# Nanobody design against a 6-phosphogluconolactonase-like protein

Target, a 6-phosphogluconolactonase-like protein from Saccharomycetales: MVSVCKRDSGTDLANELGEFIIKRQNEALLSKQDHFYIAISGGSLINVLKKCLIDNKTIAAKVKWPQWRIYFVDERIVPFDSPDSNYGAFKKAILDPLSHNNDELNEGPTVYALNESLVGNGAAGNEKVAEDYESLLPKFPFHLLLLGFGPDGHTCSLFPNPEHRYLVEERKRHVMYCHDSPKPPSDRITITLPVIKSANSIAFVGEGASKQEILHEIFDIKNEKLPTVMVNDIGKDVYWFVNTIAFEKTKAIDITVV

Starting nanobody (VHH), numbered sequentially along the chain: EVQLVESGGGLVQPGGSLRLSCAASGSILSFRVQAWYRQAPGKGRELVAGILDSGSTKYADSVKGRFTISRDNAKNTLYLQMNSLRPEDTAVYYCAFGLGYTFSRGGVDYWGQGTLVTVSS

Predicted structure:
Amino acid sequence: MVSVCKRDSGTDLANELGEFIIKRQNEALLSKQDHFYIAISGGSLINVLKKCLIDNKTIAAKVKWPQWRIYFVDERIVPFDSPDSNYGAFKKAILDPLSHNNDELNEGPTVYALNESLVGNGAAGNEKVAEDYESLLPKFPFHLLLLGFGPDGHTCSLFPNPEHRYLVEERKRHVMYCHDSPKPPSDRITITLPVIKSANSIAFVGEGASKQEILHEIFDIKNEKLPTVMVNDIGKDVYWFVNTIAFEKTKAIDITVV
Amino acid sequence: EVQLVESGGGLVQPGGSLRLSCAASGSILSFRVQAWYRQAPGKGRELVAGILDSGSTKYADSVKGRFTISRDNAKNTLYLQMNSLRPEDTAVYYCAFGLGYTFSRGGVDYWGQGTLVTVSS
């Protein structure tokens, strides 16, 4: 099932996403894992998360950080202090503000990042980065995936061009090395479609005019070569959080927009 | 399966020193965090010292300058050197290994059984 949430402002969109995340958190905490297993994209999504989980004090008070197990859906194979690191960006925006709270009863989340000691060892080393990260993944479905997407229709580091088709064709491995990424930096790891298919809920987040053409391609054209369209087809429960500007060229006549 | 066994605890006078060891056995995983926690009677477990896979360390304010965390990868052993011990250091000391980057006790994946340190005249 695919659902769209459309809001006029970035603040309203962030707050709607935040309440959605809290609802998924609370559902997960009723499961036998007693933890909330979530994987996230980097990029502009991190700023949206800062708005709703850190800056909005009403939503922030509902976050049970010690029970969060946080993963990345993709990562650039770079040191954590690189501006390209998803972990580095997440640490600055989310983790560092949390460390200023010396609440003895509240601990922070557990964040699973790539093994930095394996970075910088060429293609063979990059394969080891992927294998190591795969060993960290939960042995059960993620509760929530938070996904960004690009103007080319990619999500995670799953790209639509023919040279990278090997990524969306994977049926067994849960984490793969993406070499020669169309977007810099060239070396990345990514979760695969099997992981996405198994996830309980998936939420895409997209804002701005640069998303107009790709959202039309995804929802109106339904171009089967796009990884974003593949996720809509295989995902158990897929939500799209978009602002009005981004959705302006999209009719989505077969989907309820709320 | 990973098992952690602490040793080196005991009774020591104020101002004395002890070195705790934590031997890891079983399957070896790529740990991001290795740490020592302690639990005094009637209190919760608290972080004493931690070391990341990068070698970066963190210490509780109460032990800075007195305690040193280290490891010997060849022996799969984590150490805590405790100098200038005080009565308030009396606690059960636990080693803790994590696969995630956190020093929160909720993020620990493997705990040892604990070793008692008593600092008393």
């Amino acid at each position: 099932m695919v659902s769209v949430c459309k809001r006029d402002s970035g603040t309203d969109l962030a707050n709607e996403l935040g309440e959605f995340i809290i609802k998924r958190q609370n559902e997960a905490l009723l499961s036998k894992q007693d933890h909330f297993y979530i994987a996230i994209s980097g990029g502009s999504l991190i700023n949206v998360l800062k708005k709703c989980l850190i800056d909005n004090k009403t939503i922030a008070a509902k976050v049970k950080w010690p029970q969060w197990r946080i993963y990345f859906v993709d990562e650039r194979i770079v040191p954590f202090d690189s501006p390209d690191s998803n972990y580095g960006a997440f640490k600055k925006a989310i983790l560092d503000p949390l460390s200023h709270n010396n609440d003895e009863l509240n601990e922070g989340p557990t964040v699973y990042a790539l093994n930095e000691s394996l970075v910088g060892n060429g293609a063979a080393g990059n394969e080891k980065v992927a294998e190591d990260y795969e060993s960290l993944l939960p042995k059960f479905p993620f509760h929530l995936l938070l996904l960004g997407f690009g103007p080319d229709g990619h999500t995670c580091s799953l790209f639509p061009n023919p040279e990278h088709r090997y990524l969306v064709e994977e049926r067994k491995r849960h984490v793969m090395y993406c070499h020669d990424s169309p977007k810099p930096p060239s070396d990345r790891i990514t979760i695969t479609l099997p992981v996405i298919k198994s996830a309980n809920s998936i939420a895409f987040v997209g804002e701005g005019a640069s998303k107009q053409e790709i959202l039309h391609e995804i929802f109106d054209i339904k171009n089967e070569k796009l990884p974003t369209v593949m996720v809509n087809d295989i995902g158990k429960d897929v939500y799209w959080f978009v602002n009005t500007i981004a959705f302006e060229k999209t009719k989505a006549i077969d989907i309820t927009v709320v | 399966e990973v098992q952690l066994v602490e040793s080196g605890g005991g009774l020591v006078q104020p101002g004395g020193s002890l070195r705790l060891s934590c031997a890891a056995s079983g399957s070896i995983l790529s740990f991001r965090v290795q740490a020592w926690y302690r639990q005094a009677p009637g209190k919760g477990r608290e972080l004493v010292a931690g070391i990341l896979d990068s070698g970066s360390t963190k210490y509780a304010d109460s032990v800075k300058g007195r305690f040193t965390i280290s490891r010997d990868n060849a022996k799969n052993t984590l150490y805590l050197q405790m100098n200038s011990l005080r009565p308030e250091d009396t606690a059960v000391y636990y080693c803790a290994f994590g696969l995630g980057y956190t020093f929160s006790r909720g993020g620990v994946d493997y705990w040892g059984q604990g070793t008692l340190v008593t600092v008393s005249s």

All structures and binding changes described here are predicted by computation, and none has been measured.

## Candidate 1

Q: What happens when the binder's CDR3 loop receives G100R, T102N and R105L?

A: Computed binding goes down sharply. In the starting design, binder G100 grazes target strand residues T110, V111 and Y112. Binder T102 rests against target T110 and hydrogen-bonds to the backbone of target P109, while binder R105 has no steady partner. The candidate cannot be placed reliably on the target, and no single replacement can be blamed. The starting design remains the incumbent, the best so far.

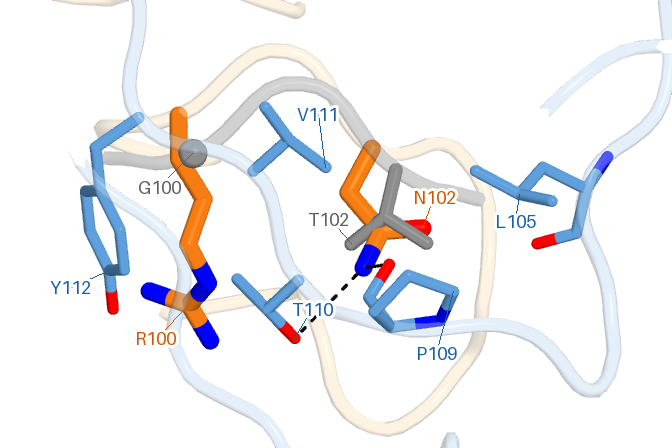
G100R and T102N near target P109, T110, V111 and Y112, with old side chains gray, new ones orange and target residues blue. These views use one predicted model apiece and draw its polar contacts as dashes; a bond that most other predictions lack is treated as absent in the text.

## Candidate 2

Q: What does G100M do on its own?

A: It sends computed binding far down and leaves the docking uncertain. Glycine has no side chain, so binder G100 probably lets CDR3 approach the target strand more closely than a long residue could. That would also fit the arginine in candidate 1.

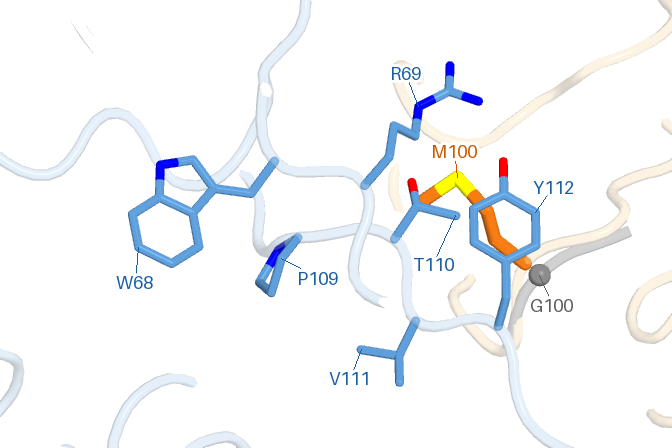
G100M laid onto the incumbent's pose, near target T110, V111 and Y112.

## Candidate 3

Q: How does the binder fare with G106K and G107K, further along CDR3?

A: Computed binding drops steeply, and no dependable complex emerges. In the incumbent, the backbone of binder G106 hydrogen-bonds to target R69, and binder G107 brushes target R69 and T110. Two lysines may repel the positive arginine or crowd the loop.

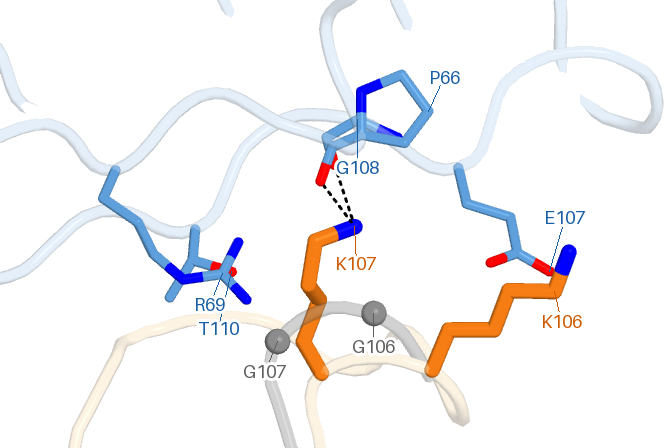
G106K and G107K near target P66, R69 and T110.

## Candidate 4

Q: What follows from pairing Y101M with G106D in CDR3?

A: Computed binding goes up, and this becomes the incumbent. Binder D106 keeps the backbone hydrogen bond to target R69, adding a salt bridge with it and a hydrogen bond to target H35. Binder M101 retains the backbone pairing with target V111 but gives up tyrosine's packing against target F80 and A113. The new charge pair plausibly outweighs that loss.

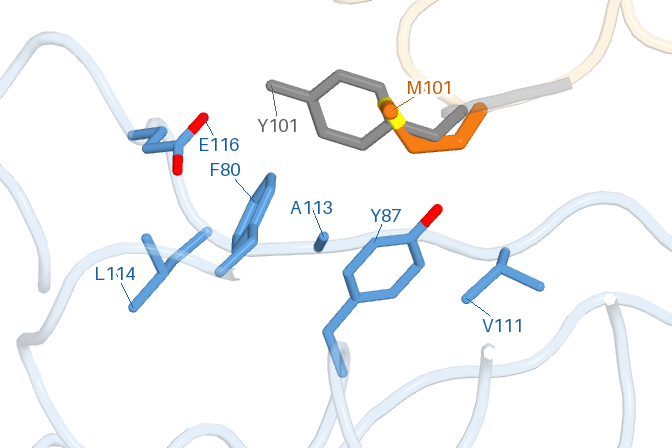
Y101M near target F80, Y87, V111 and A113.

## Candidate 5

Q: Where do the CDR3 replacements M101W and S104K take computed binding?

A: Far down, with no trustworthy placement. Before the change, binder M101 pairs with the backbone of target V111, and binder S104 only skims target E107. Tryptophan may be too bulky, or lysine may not fit despite the nearby glutamate, but the two effects cannot be separated.

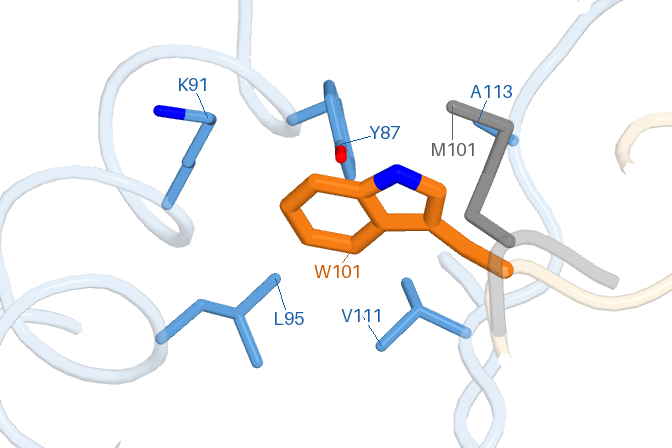
M101W laid onto the incumbent's pose, near target Y87, V111 and A113.

## Candidate 6

Q: What comes of S30I in CDR1 together with S104R and G107W in CDR3?

A: Computed binding falls heavily, and the binding arrangement is unresolved. Isoleucine lacks the hydroxyl of binder S30, which hydrogen-bonds to target N115. The other replacements put large side chains where small residues lightly meet target E107, R69 and T110, so crowding is also possible.

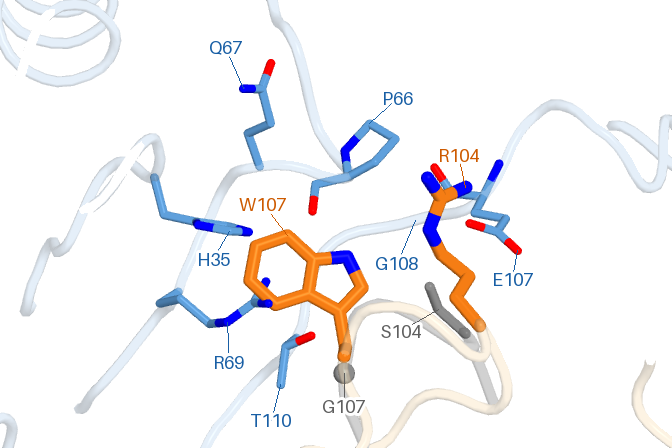
S104R and G107W laid onto the incumbent's pose, near target R69, E107 and T110.

## Candidate 7

Q: What is the effect of two phenylalanines, S30F in CDR1 and L99F in CDR3?

A: Computed binding goes down. Binder F30 loses serine's hydrogen bond and packing with target N115, and merely grazes target D132. Binder F99 lies against target Y112 and L136 as leucine does, and binder M101 gains contact with target Y87. The loss at target N115 is a possible cause, though it is not isolated.

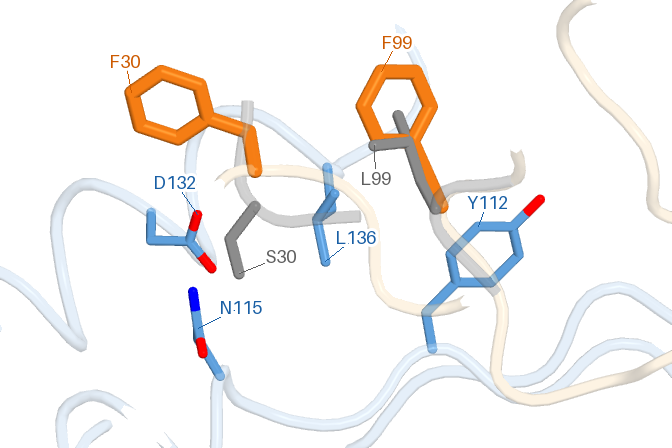
S30F and L99F near target Y112, N115, D132 and L136.

## Candidate 8

Q: How do S30H and R32N, both in CDR1, compare with the incumbent?

A: They bring a large fall in computed binding, without a credible docked structure. In the incumbent, binder R32 forms a salt bridge with target D132, hydrogen-bonds to the backbone of target A113 and lies against target N115. Short, neutral asparagine probably cannot do all this, and histidine may disturb the bond between binder S30 and target N115.

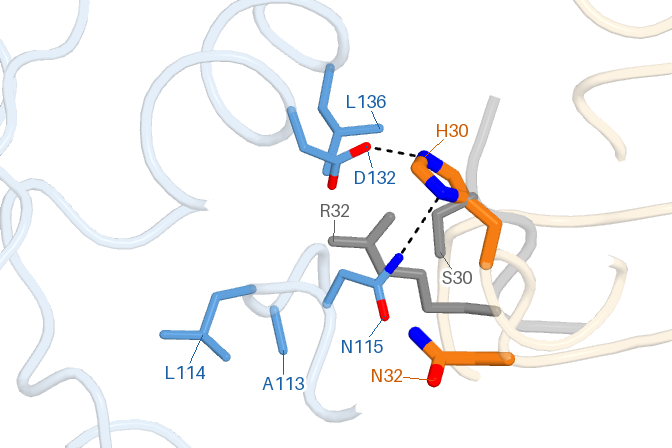
S30H and R32N near target A113, N115 and D132.

## Candidate 9

Q: What does the single CDR3 replacement M101D do?

A: Computed binding goes far down, and the placement becomes unreliable. Binder M101 pairs with target V111 through its backbone, in largely nonpolar surroundings. Burying a charged aspartate there would probably be costly.

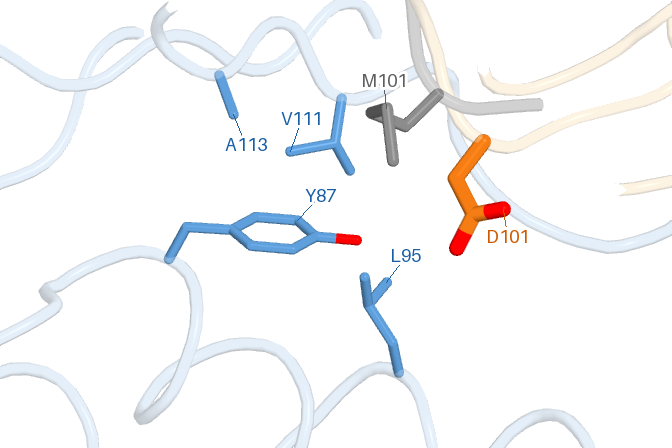
M101D near target Y87, L95, V111 and A113.

## Candidate 10

Q: What if L29Y in CDR1 accompanies D106W and G107Q in CDR3?

A: Computed binding plunges, with no convincing complex. Binder L29 and G107 have only glancing contacts in the incumbent, whereas binder D106 engages target H35 and R69. Removing its charge is a reasonable suspect, though all three replacements add bulk.

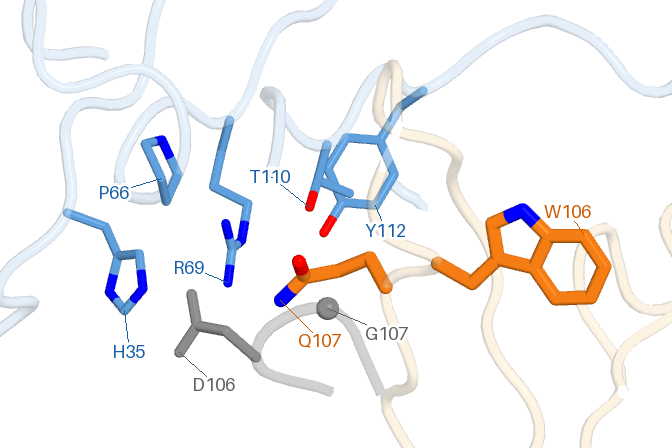
D106W and G107Q laid onto the incumbent's pose, near target H35, R69 and T110.

## Candidate 11

Q: How does R32V in CDR1 fare alongside M101Y and T102N in CDR3?

A: Computed binding goes down a long way, and the docking is uncertain. Valine cannot reproduce the salt bridge from binder R32 to target D132, and asparagine may fit against target T110 less well than binder T102 does. Tyrosine's share cannot be read from this combination.

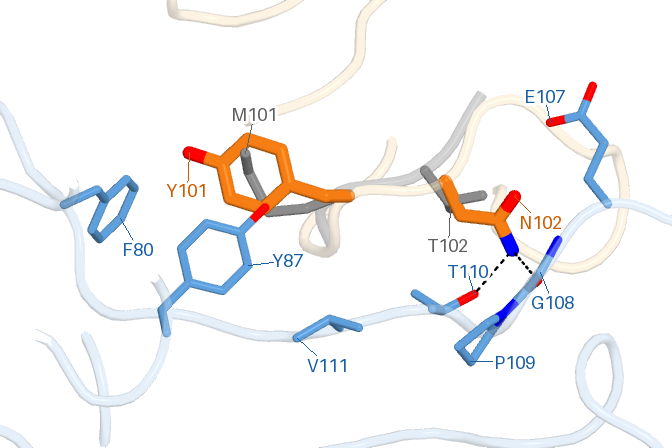
M101Y and T102N near target F80, Y87, T110 and V111.

## Candidate 12

Q: What does M101Y do by itself?

A: Computed binding rises, giving a new incumbent. Binder Y101 keeps the backbone bond to target V111 and adds packing against target F80, Y87 and A113, a patch that appears to suit an aromatic ring.

This points to R32V, T102N or both as the trouble in candidate 11. The incumbent now differs from the start only by G106D, so that replacement earns credit too.

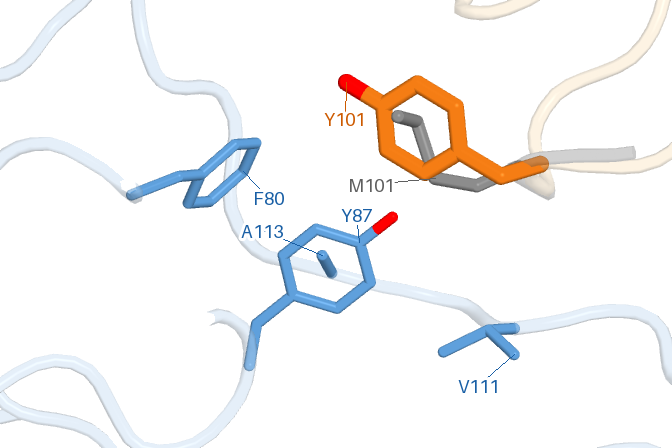
M101Y near target F80, Y87, V111 and A113.

## Candidate 13

Q: What happens when L99V shortens a CDR3 side chain?

A: Computed binding holds about level, and the incumbent keeps leucine. Binder L99 rests against target L136, while V99 meets both target Y112 and L136. Either aliphatic side chain seems adequate.

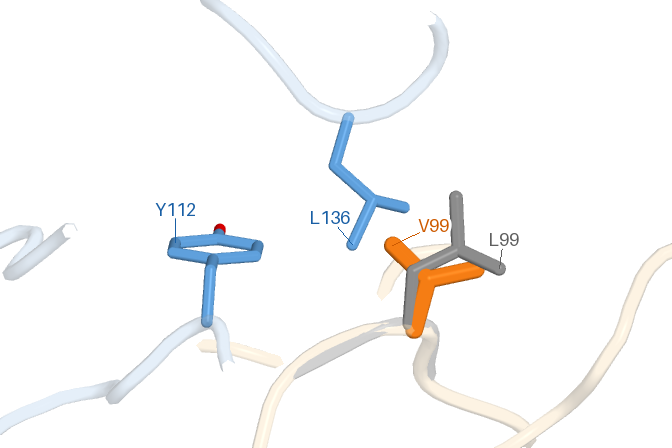
L99V near target Y112 and L136.

## Candidate 14

Q: What about L99N at the same position?

A: Computed binding declines. Binder N99 sits against target Y112 and L136, as valine does, but a polar amide probably suits these hydrophobic neighbors less well. Elsewhere, binder S30 loses its hydrogen bond to target N115.

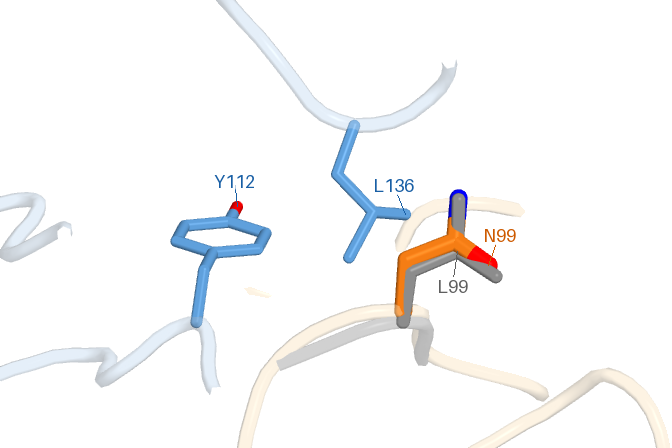
L99N near target Y112 and L136.

## Candidate 15

Q: What results from D53M in CDR2 with F103Y and S104Q in CDR3?

A: Computed binding goes up, and all three are carried forward. Binder D53 has no steady partner, whereas M53 lies against target N115 and E116. Binder F103 and S104 only brush target N106. In their place, Y103 rests on target L105, and Q104 contacts target P66 and N106 while hydrogen-bonding to the backbones of target P66 and G108.

The longer side chains seem to widen the interface, though none can be credited alone. The gain comes despite loss of the hydrogen bond from binder S30 to target N115.

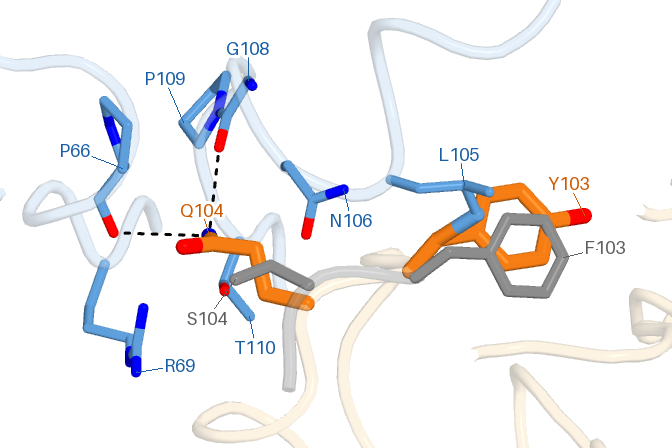
F103Y and S104Q near target P66, L105, N106 and G108.

## Candidate 16

Q: What results from M53L in CDR2 with Y101V and Y103F in CDR3?

A: Computed binding goes down, so the incumbent stands. Binder L53 only skims the target around N115 and E116, and binder F103 loses tyrosine's contact with target L105. Binder V101 keeps the backbone bond to target V111 but no longer covers target F80, Y87 and A113. Any of these packing losses could contribute.

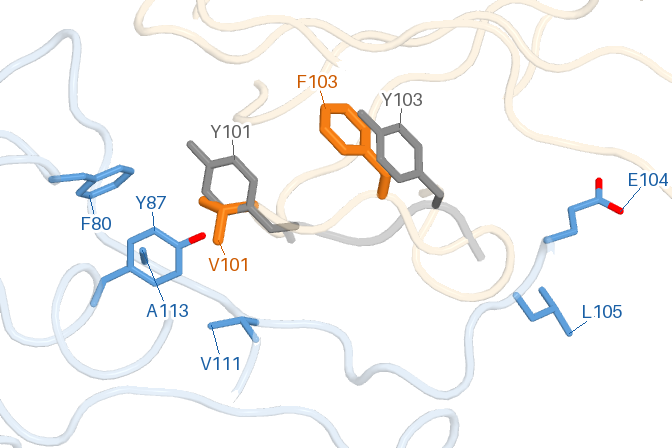
Y101V and Y103F near target F80, Y87, L105 and A113.

## What this target wants

The best design overall is candidate 15: EVQLVESGGGLVQPGGSLRLSCAASGSILSFRVQAWYRQAPGKGRELVAGILMSGSTKYADSVKGRFTISRDNAKNTLYLQMNSLRPEDTAVYYCAFGLGYTYQRDGVDYWGQGTLVTVSS

It carries D53M, F103Y, S104Q and G106D. Its computed binding is far above that of the start, and its interface is predicted with confidence.

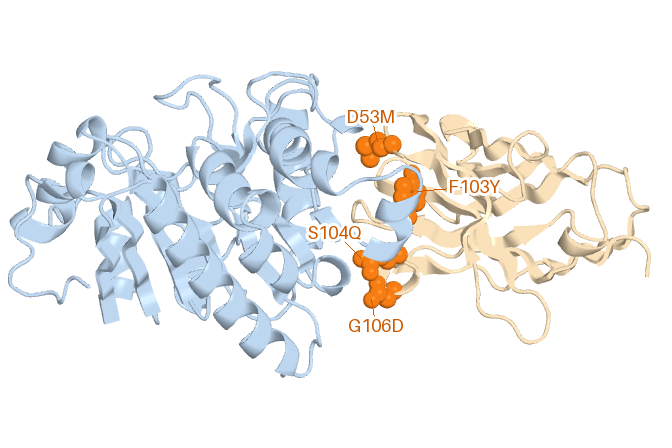
The final complex, with the target pale blue, the binder pale orange and side chains that differ from the start as orange spheres.

The predictions favor a CDR3 that lies along the target strand at T110 to Y112. The clearest preferences are for tyrosine at binder 101, against target F80, Y87 and A113, and aspartate at binder 106, beside target H35 and R69. They also favor glycine at binder 100 and leucine or valine at binder 99, facing target L136.

Binder M53, Y103 and Q104 are favored as a group, adding packing and hydrogen bonds to the target backbone. Binder R32, paired with target D132, and binder T102, against target T110, look worth keeping, although each is replaced only in combinations.

The predictions argue against a long side chain at binder 100, aspartate at 101 and asparagine at 99. With less certainty, they also disfavor bulky or positive residues at binder 106 and 107, positive ones at 104, and larger ones at 30.